The surface this antibody covers is a patch of helices and connecting loops, rich in lysine and arginine but with some acidic residues too. It belongs to a bacterial DNA-binding transcriptional regulator of the Xre family.

The target sequence: MISYEPLWQTMKRHGATTYTLQAKAGISSSTIRRMQANESVSTNTLDTLCKFFNCELDDIVKFQPDEK

The starting antibody Fv: VH: QVELVQSGAEVKKPGESLKISCKGSGYNLEFSNFGWVRQAPGKGLEWMGEINFYISSTEYSPSFQGQVTISADKSISTAYLQWSSLKASDTAMYYCARYRISYPEDLYWGQGTLVTVSS VL: DIALTQPASVSGSPGQSITISCTGTSSNIGGNLFVSWYQQHPGKAPKLMIYEDDERPSGVSNRFSGSKSGNTASLTISGLQAEDEADYYCSSPDESIETMVFGGGTKLTVL

Residues are numbered sequentially along each chain, not by an antibody convention. Nothing here is measured: structures and outcomes alike are computed predictions.

At the outset, the heavy chain covers target K51 through D59 and reaches K24, while the light chain lies along target K12 through K24. Both touch target R13. Each step is ranked against the working design, meaning the best variant so far, and only an improvement replaces it.

## Step 1: Heavy I101Y and S102M

Are heavy I101Y and S102M a gain, a loss or a wash? A large predicted loss. Heavy I101 rests against target T10, R13 and C55, and heavy S102 hydrogen-bonds to target D59. The variant cannot be placed reliably. Tyrosine may crowd its site and methionine cannot donate serine's hydrogen bond, but either could be responsible.

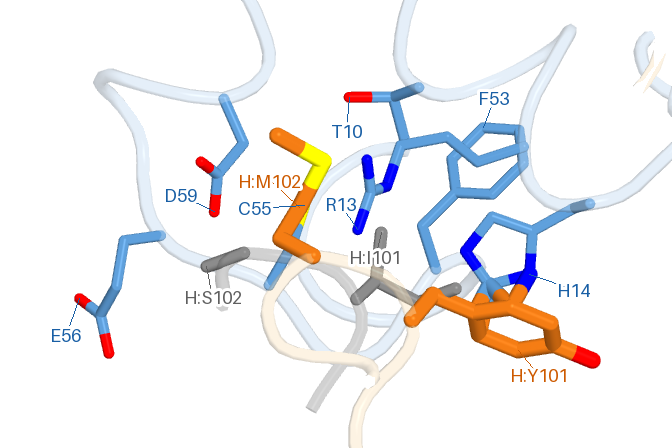
Heavy I101Y and S102M near target T10, R13, C55 and D59, with old side chains gray, new ones orange and target residues blue. Each close-up shows one of several predicted models, with close polar atoms joined by dashes; the text counts only contacts that most of the models share.

## Step 2: Heavy F53R and light E52D

Would heavy F53R and light E52D be worth keeping? Not especially, as predicted binding barely changes. Heavy position 53 only grazes target N54 with either side chain, and the shorter light D52 retains the salt bridge to target R13. New contacts elsewhere bring no clear benefit, so the starting design stays.

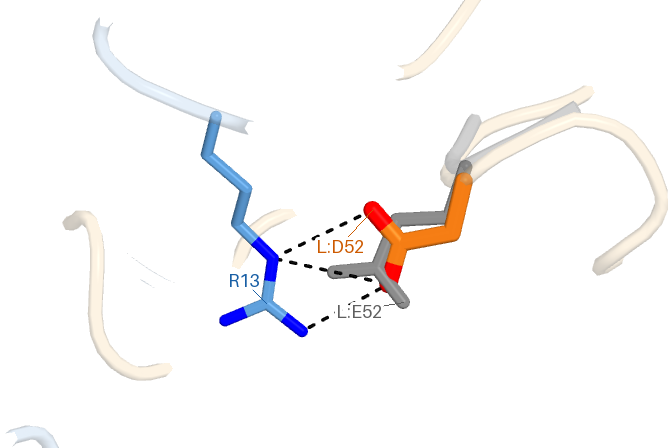
Light E52D beside target R13.

## Step 3: Heavy F31K and S32D

Are heavy F31K and S32D likely to harm binding? No, they are predicted to be neutral. Heavy F31 only brushes target N54 here, and lysine gains a backbone hydrogen bond to it. Heavy position 32 keeps its own backbone bond to that residue, plausibly because such bonds need no particular side chain.

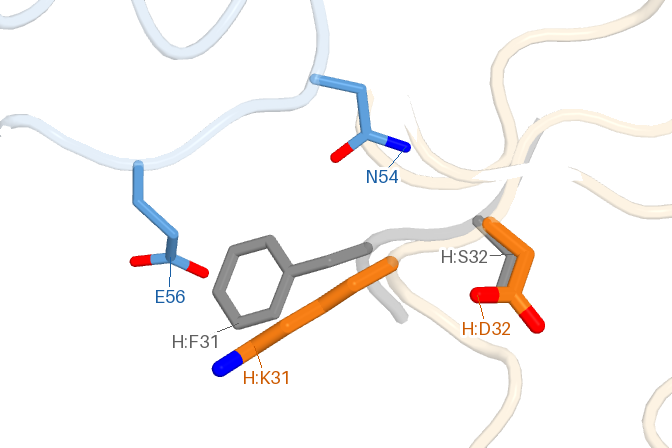
Heavy F31K and S32D with target N54 and E56.

## Step 4: Light F34Y

What does light F34Y do to binding strength? Predicted strength increases. The ring still lies against target K12 and R13, but now also meets target Q9 and hydrogen-bonds to it. Tyrosine's hydroxyl suits a glutamine amide, which may explain the gain. Elsewhere, heavy F31 settles against target C55 and E56, and heavy I101 gains a backbone hydrogen bond to target R13. Light Y34 joins the working design.

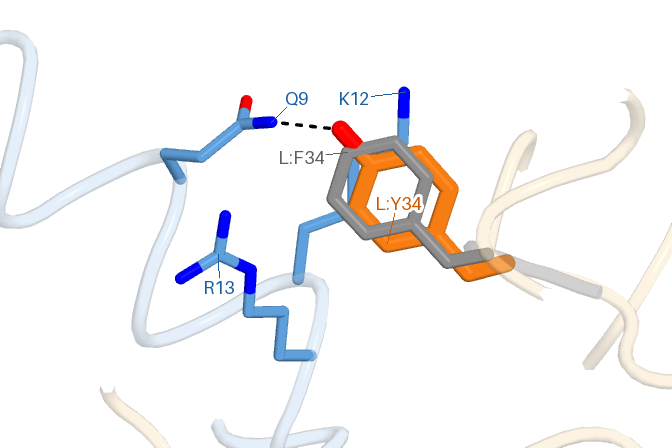
Light F34Y with target Q9, K12 and R13.

## Step 5: Heavy I55L and light Y34N

Do heavy I55L and light Y34N push affinity up or down? Sharply down, in the prediction. Heavy I55 leans on target K51, while light Y34 spans target Q9, K12 and R13. The variant has no trustworthy bound structure. Losing the aromatic ring is a plausible cause, though leucine's different branching could also matter.

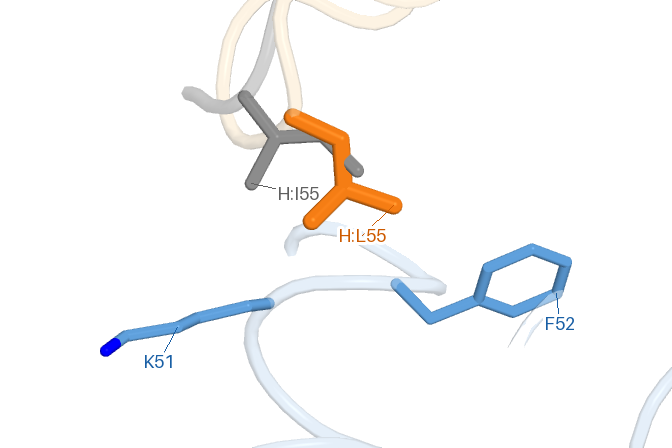
Heavy I55L, laid onto the earlier design's pose, near target K51 and F52.

## Step 6: Heavy F53W and I55Y

A quick check on heavy F53W and I55Y: gain, loss or wash? A large computed loss, with no dependable placement on the target. Beforehand, heavy F53 skims target N54 and heavy I55 sits against target K51. Both replacements are bulkier, so crowding is a reasonable guess.

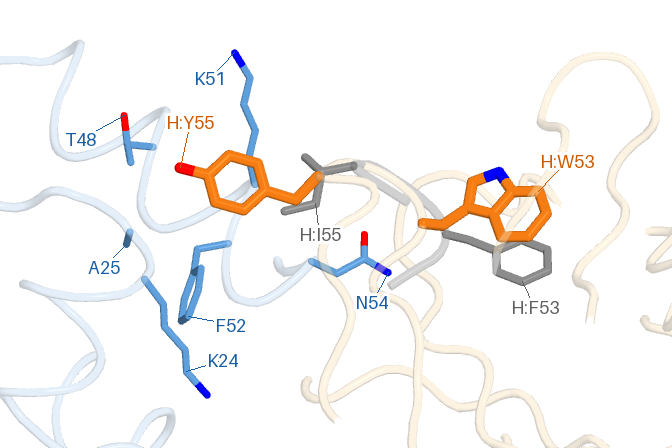
Heavy F53W and I55Y near target K24, K51, F52 and N54.

## Step 7: Heavy F31V

If heavy F31V were adopted, would it be worth keeping? No, predicted binding declines. In the working design, the phenylalanine lies across target N54, C55 and E56, whereas valine hardly reaches N54. Heavy I101 also loses its backbone bond to target R13, and gains elsewhere do not compensate. Valine seems too short to cover this loop.

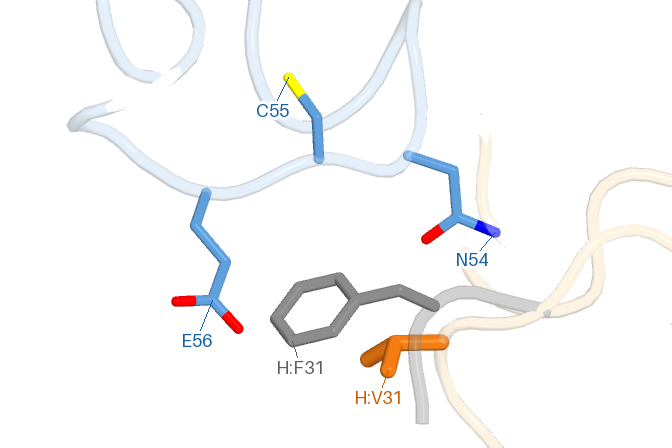
Heavy F31V beside target N54, C55 and E56.

## Step 8: Heavy Y54Q and light E55K

Are heavy Y54Q and light E55K likely to be harmful? No, they are predicted to help. Heavy Q54 keeps tyrosine's contact with target K51 and adds packing and a hydrogen bond to target N54, which heavy N33 now bonds to as well. Amides pair well because each can both donate and accept.

Light position 55 has no consistent target contact before or after. Glutamine offers the more visible explanation, but the substitutions are not tested separately. Both are carried forward.

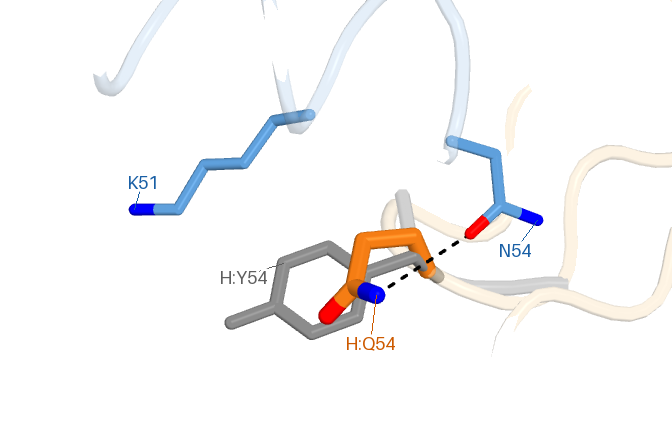
Heavy Y54Q with target K51 and N54.

## Step 9: Heavy Q54E and S102K

How do heavy Q54E and S102K affect binding strength? As modelled, hardly at all. Heavy K102 trades serine's hydrogen bond to target D59 for salt bridges to target D58 and D59. Heavy E54, however, holds only target K51, and target N54 loses its hydrogen bonds to heavy positions 31, 33 and 54. The effects may cancel, and neither substitution is kept.

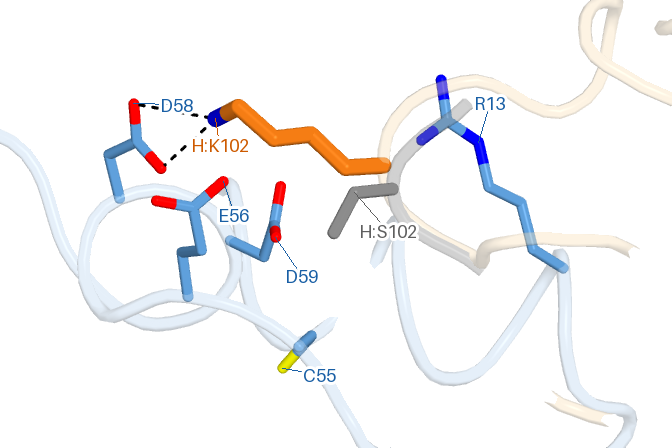
Heavy S102K near target E56, D58 and D59.

## Step 10: Heavy F31G and S32T

Which way do heavy F31G and S32T move affinity? Predicted affinity falls steeply. Heavy T32 preserves the backbone bond to target N54, but glycine gives up the ring's coverage of target N54, C55 and E56. Heavy I101 again loses its backbone bond to target R13. Given the valine result, the missing ring is the likelier cause, although threonine may contribute.

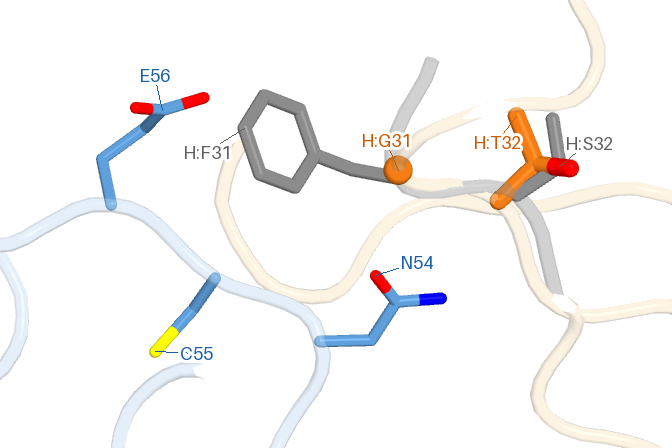
Heavy F31G and S32T beside target N54, C55 and E56.

## Step 11: Light N32V and Y34M

Gain, loss or wash for light N32V and Y34M? A predicted loss. Light V32 drops the backbone hydrogen bond to target K12, and light M34 touches target R13 without reaching Q9 or K12. Despite new hydrogen bonds elsewhere, heavy I101 also slips off target R13 and H14. A flexible methionine may support this region less well than a flat ring.

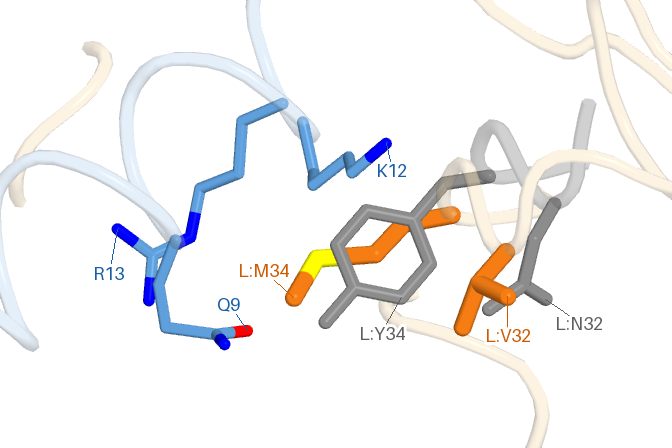
Light N32V and Y34M with target Q9, K12 and R13.

## Step 12: Light E52R and E98G

Would light E52R and E98G earn a place in the design? No, expected binding declines greatly, and the binder's position becomes uncertain. Light E52 forms a salt bridge with target R13, while light E98 pairs with target K24 and hydrogen-bonds to T20. Reversing one charge and removing the other probably spoils the match to this basic surface.

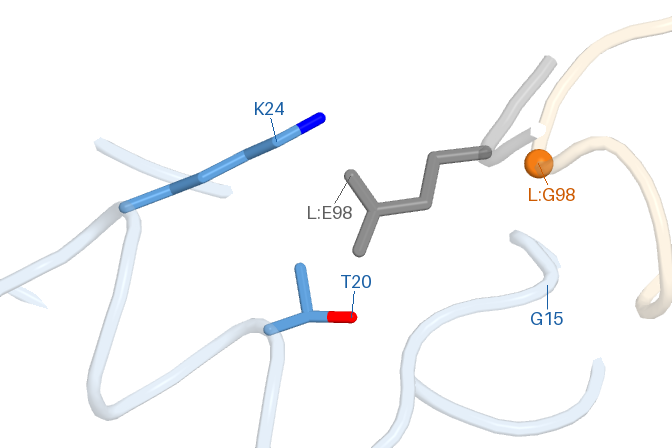
Light E98G near target G15, T20 and K24.

## Step 13: Heavy P104I and light E95D

Are heavy P104I and light E95D likely to hurt binding? Yes, the predicted harm is large. Heavy P104 rests on target R13, a contact isoleucine does not maintain, while light D95 still meets target T17. Heavy F31 also loses its packing on target N54, C55 and E56. Proline's rigidity may help position the heavy loops, but the shorter acid cannot be cleared of blame.

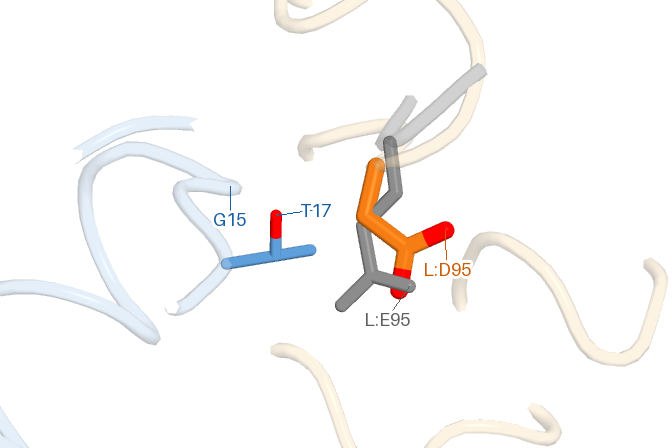
Light E95D beside target G15 and T17.

## Step 14: Heavy Y103H and light L33A

What is the impact of heavy Y103H and light L33A? Computed binding strength increases. Heavy position 103 has no stable target contact in either form, and light A33 largely gives up leucine's contact with target K12. Light N32 now packs against that lysine instead of making a backbone bond to it, and some other contacts disappear. These changes do not explain the gain. Both substitutions enter the working design.

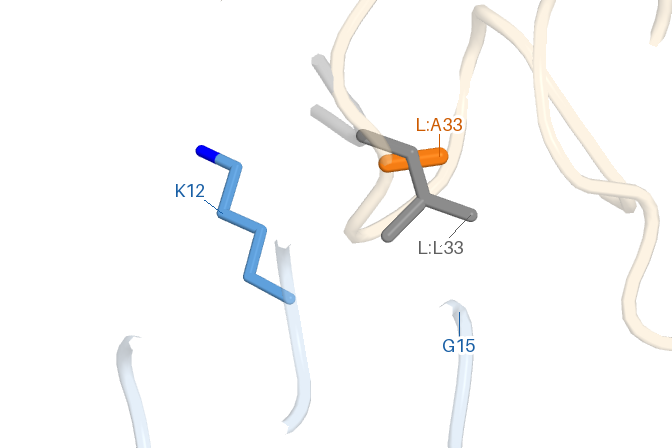
Light L33A with target K12 and G15.

## Step 15: Heavy F31N and S102Y

Do heavy F31N and S102Y send affinity up or down? Far down, according to the prediction, which finds no convincing bound arrangement. Heavy F31 covers target N54, C55 and E56, and heavy S102 hydrogen-bonds to target R13 and D59. Asparagine may cover too little, or tyrosine's rigid ring may fit poorly where serine sits.

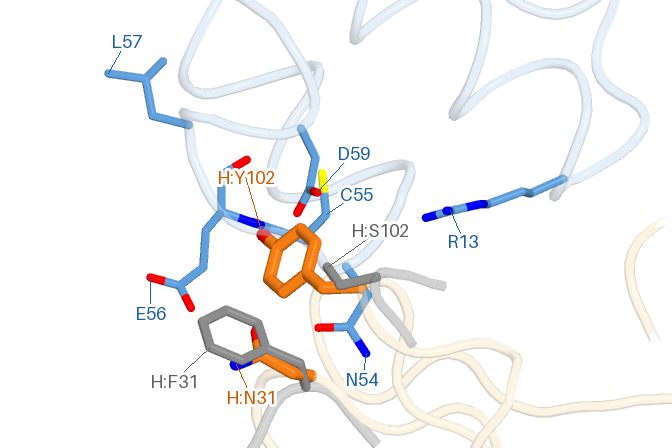
Heavy F31N and S102Y, laid onto the earlier design's pose, near target R13, N54, E56 and D59.

## Step 16: Light Y34F

Is light Y34F a gain, a loss or a wash? A predicted wash. Phenylalanine loses the hydrogen bond to target Q9 but stays against target K12 and R13. This tempers step 4: the hydroxyl's value seems to depend on the surrounding design, while the ring looks like the steadier contributor. The working design keeps tyrosine.

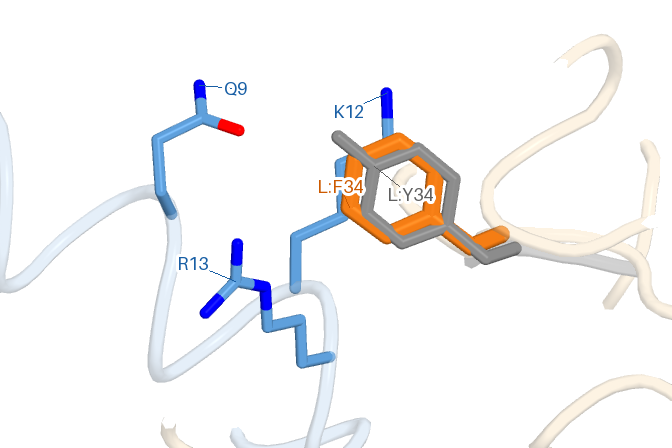
Light Y34F with target Q9, K12 and R13.

## Step 17: Heavy N52D and E59D

Would heavy N52D and E59D be worth adopting? No, modelled binding declines. Heavy D52 still holds target N54 but loses the hydrogen bonds to the backbone of target K51 and F52, presumably because aspartate lacks asparagine's donor group. The shorter heavy D59 loses the salt bridge to target K24, and heavy Q54 and I55 come away from target K51. Either substitution could account for the decline.

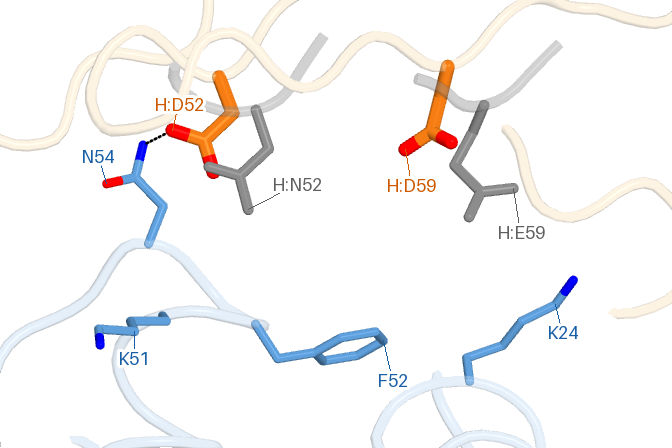
Heavy N52D and E59D with target K24, K51, F52 and N54.

## What this target wants

The best design is the one from step 14, which carries heavy Y54Q and Y103H with light L33A, F34Y and E55K. It ranks far above the start, and its interface is predicted with confidence.

Its sequence: VH: QVELVQSGAEVKKPGESLKISCKGSGYNLEFSNFGWVRQAPGKGLEWMGEINFQISSTEYSPSFQGQVTISADKSISTAYLQWSSLKASDTAMYYCARYRISHPEDLYWGQGTLVTVSS VL: DIALTQPASVSGSPGQSITISCTGTSSNIGGNAYVSWYQQHPGKAPKLMIYEDDKRPSGVSNRFSGSKSGNTASLTISGLQAEDEADYYCSSPDESIETMVFGGGTKLTVL

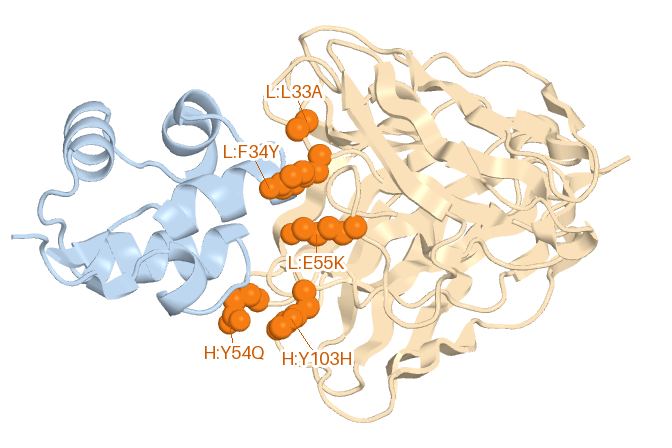
The whole final complex, with the target pale blue, the binder pale orange and side chains that differ from the start as orange spheres.

Around target K12 and R13, the predictions favor close packing backed by complementary charge. That means an aromatic ring at light 34, isoleucine at heavy 101, proline at heavy 104 and either acid at light 52. Target K24 is best served by the glutamates at heavy 59 and light 98.

From target K51 to E56, they favor a large side chain at heavy 31, where phenylalanine works and lysine is tolerated in an early background. Amides at heavy 52 and 54 suit the region around target N54, with isoleucine at heavy 55 against target K51. Facing target D59, heavy 102 appears to want a hydrogen-bond donor without a bulky ring, such as serine or lysine.

The predictions disfavor shrinking heavy 31, removing the ring at light 34, putting bulky aromatics at heavy 55, 101 or 102, and stripping away the acids that face target R13 and K24. Most of these preferences come from paired substitutions and remain inferences; only heavy 31 and light 34 are tested alone.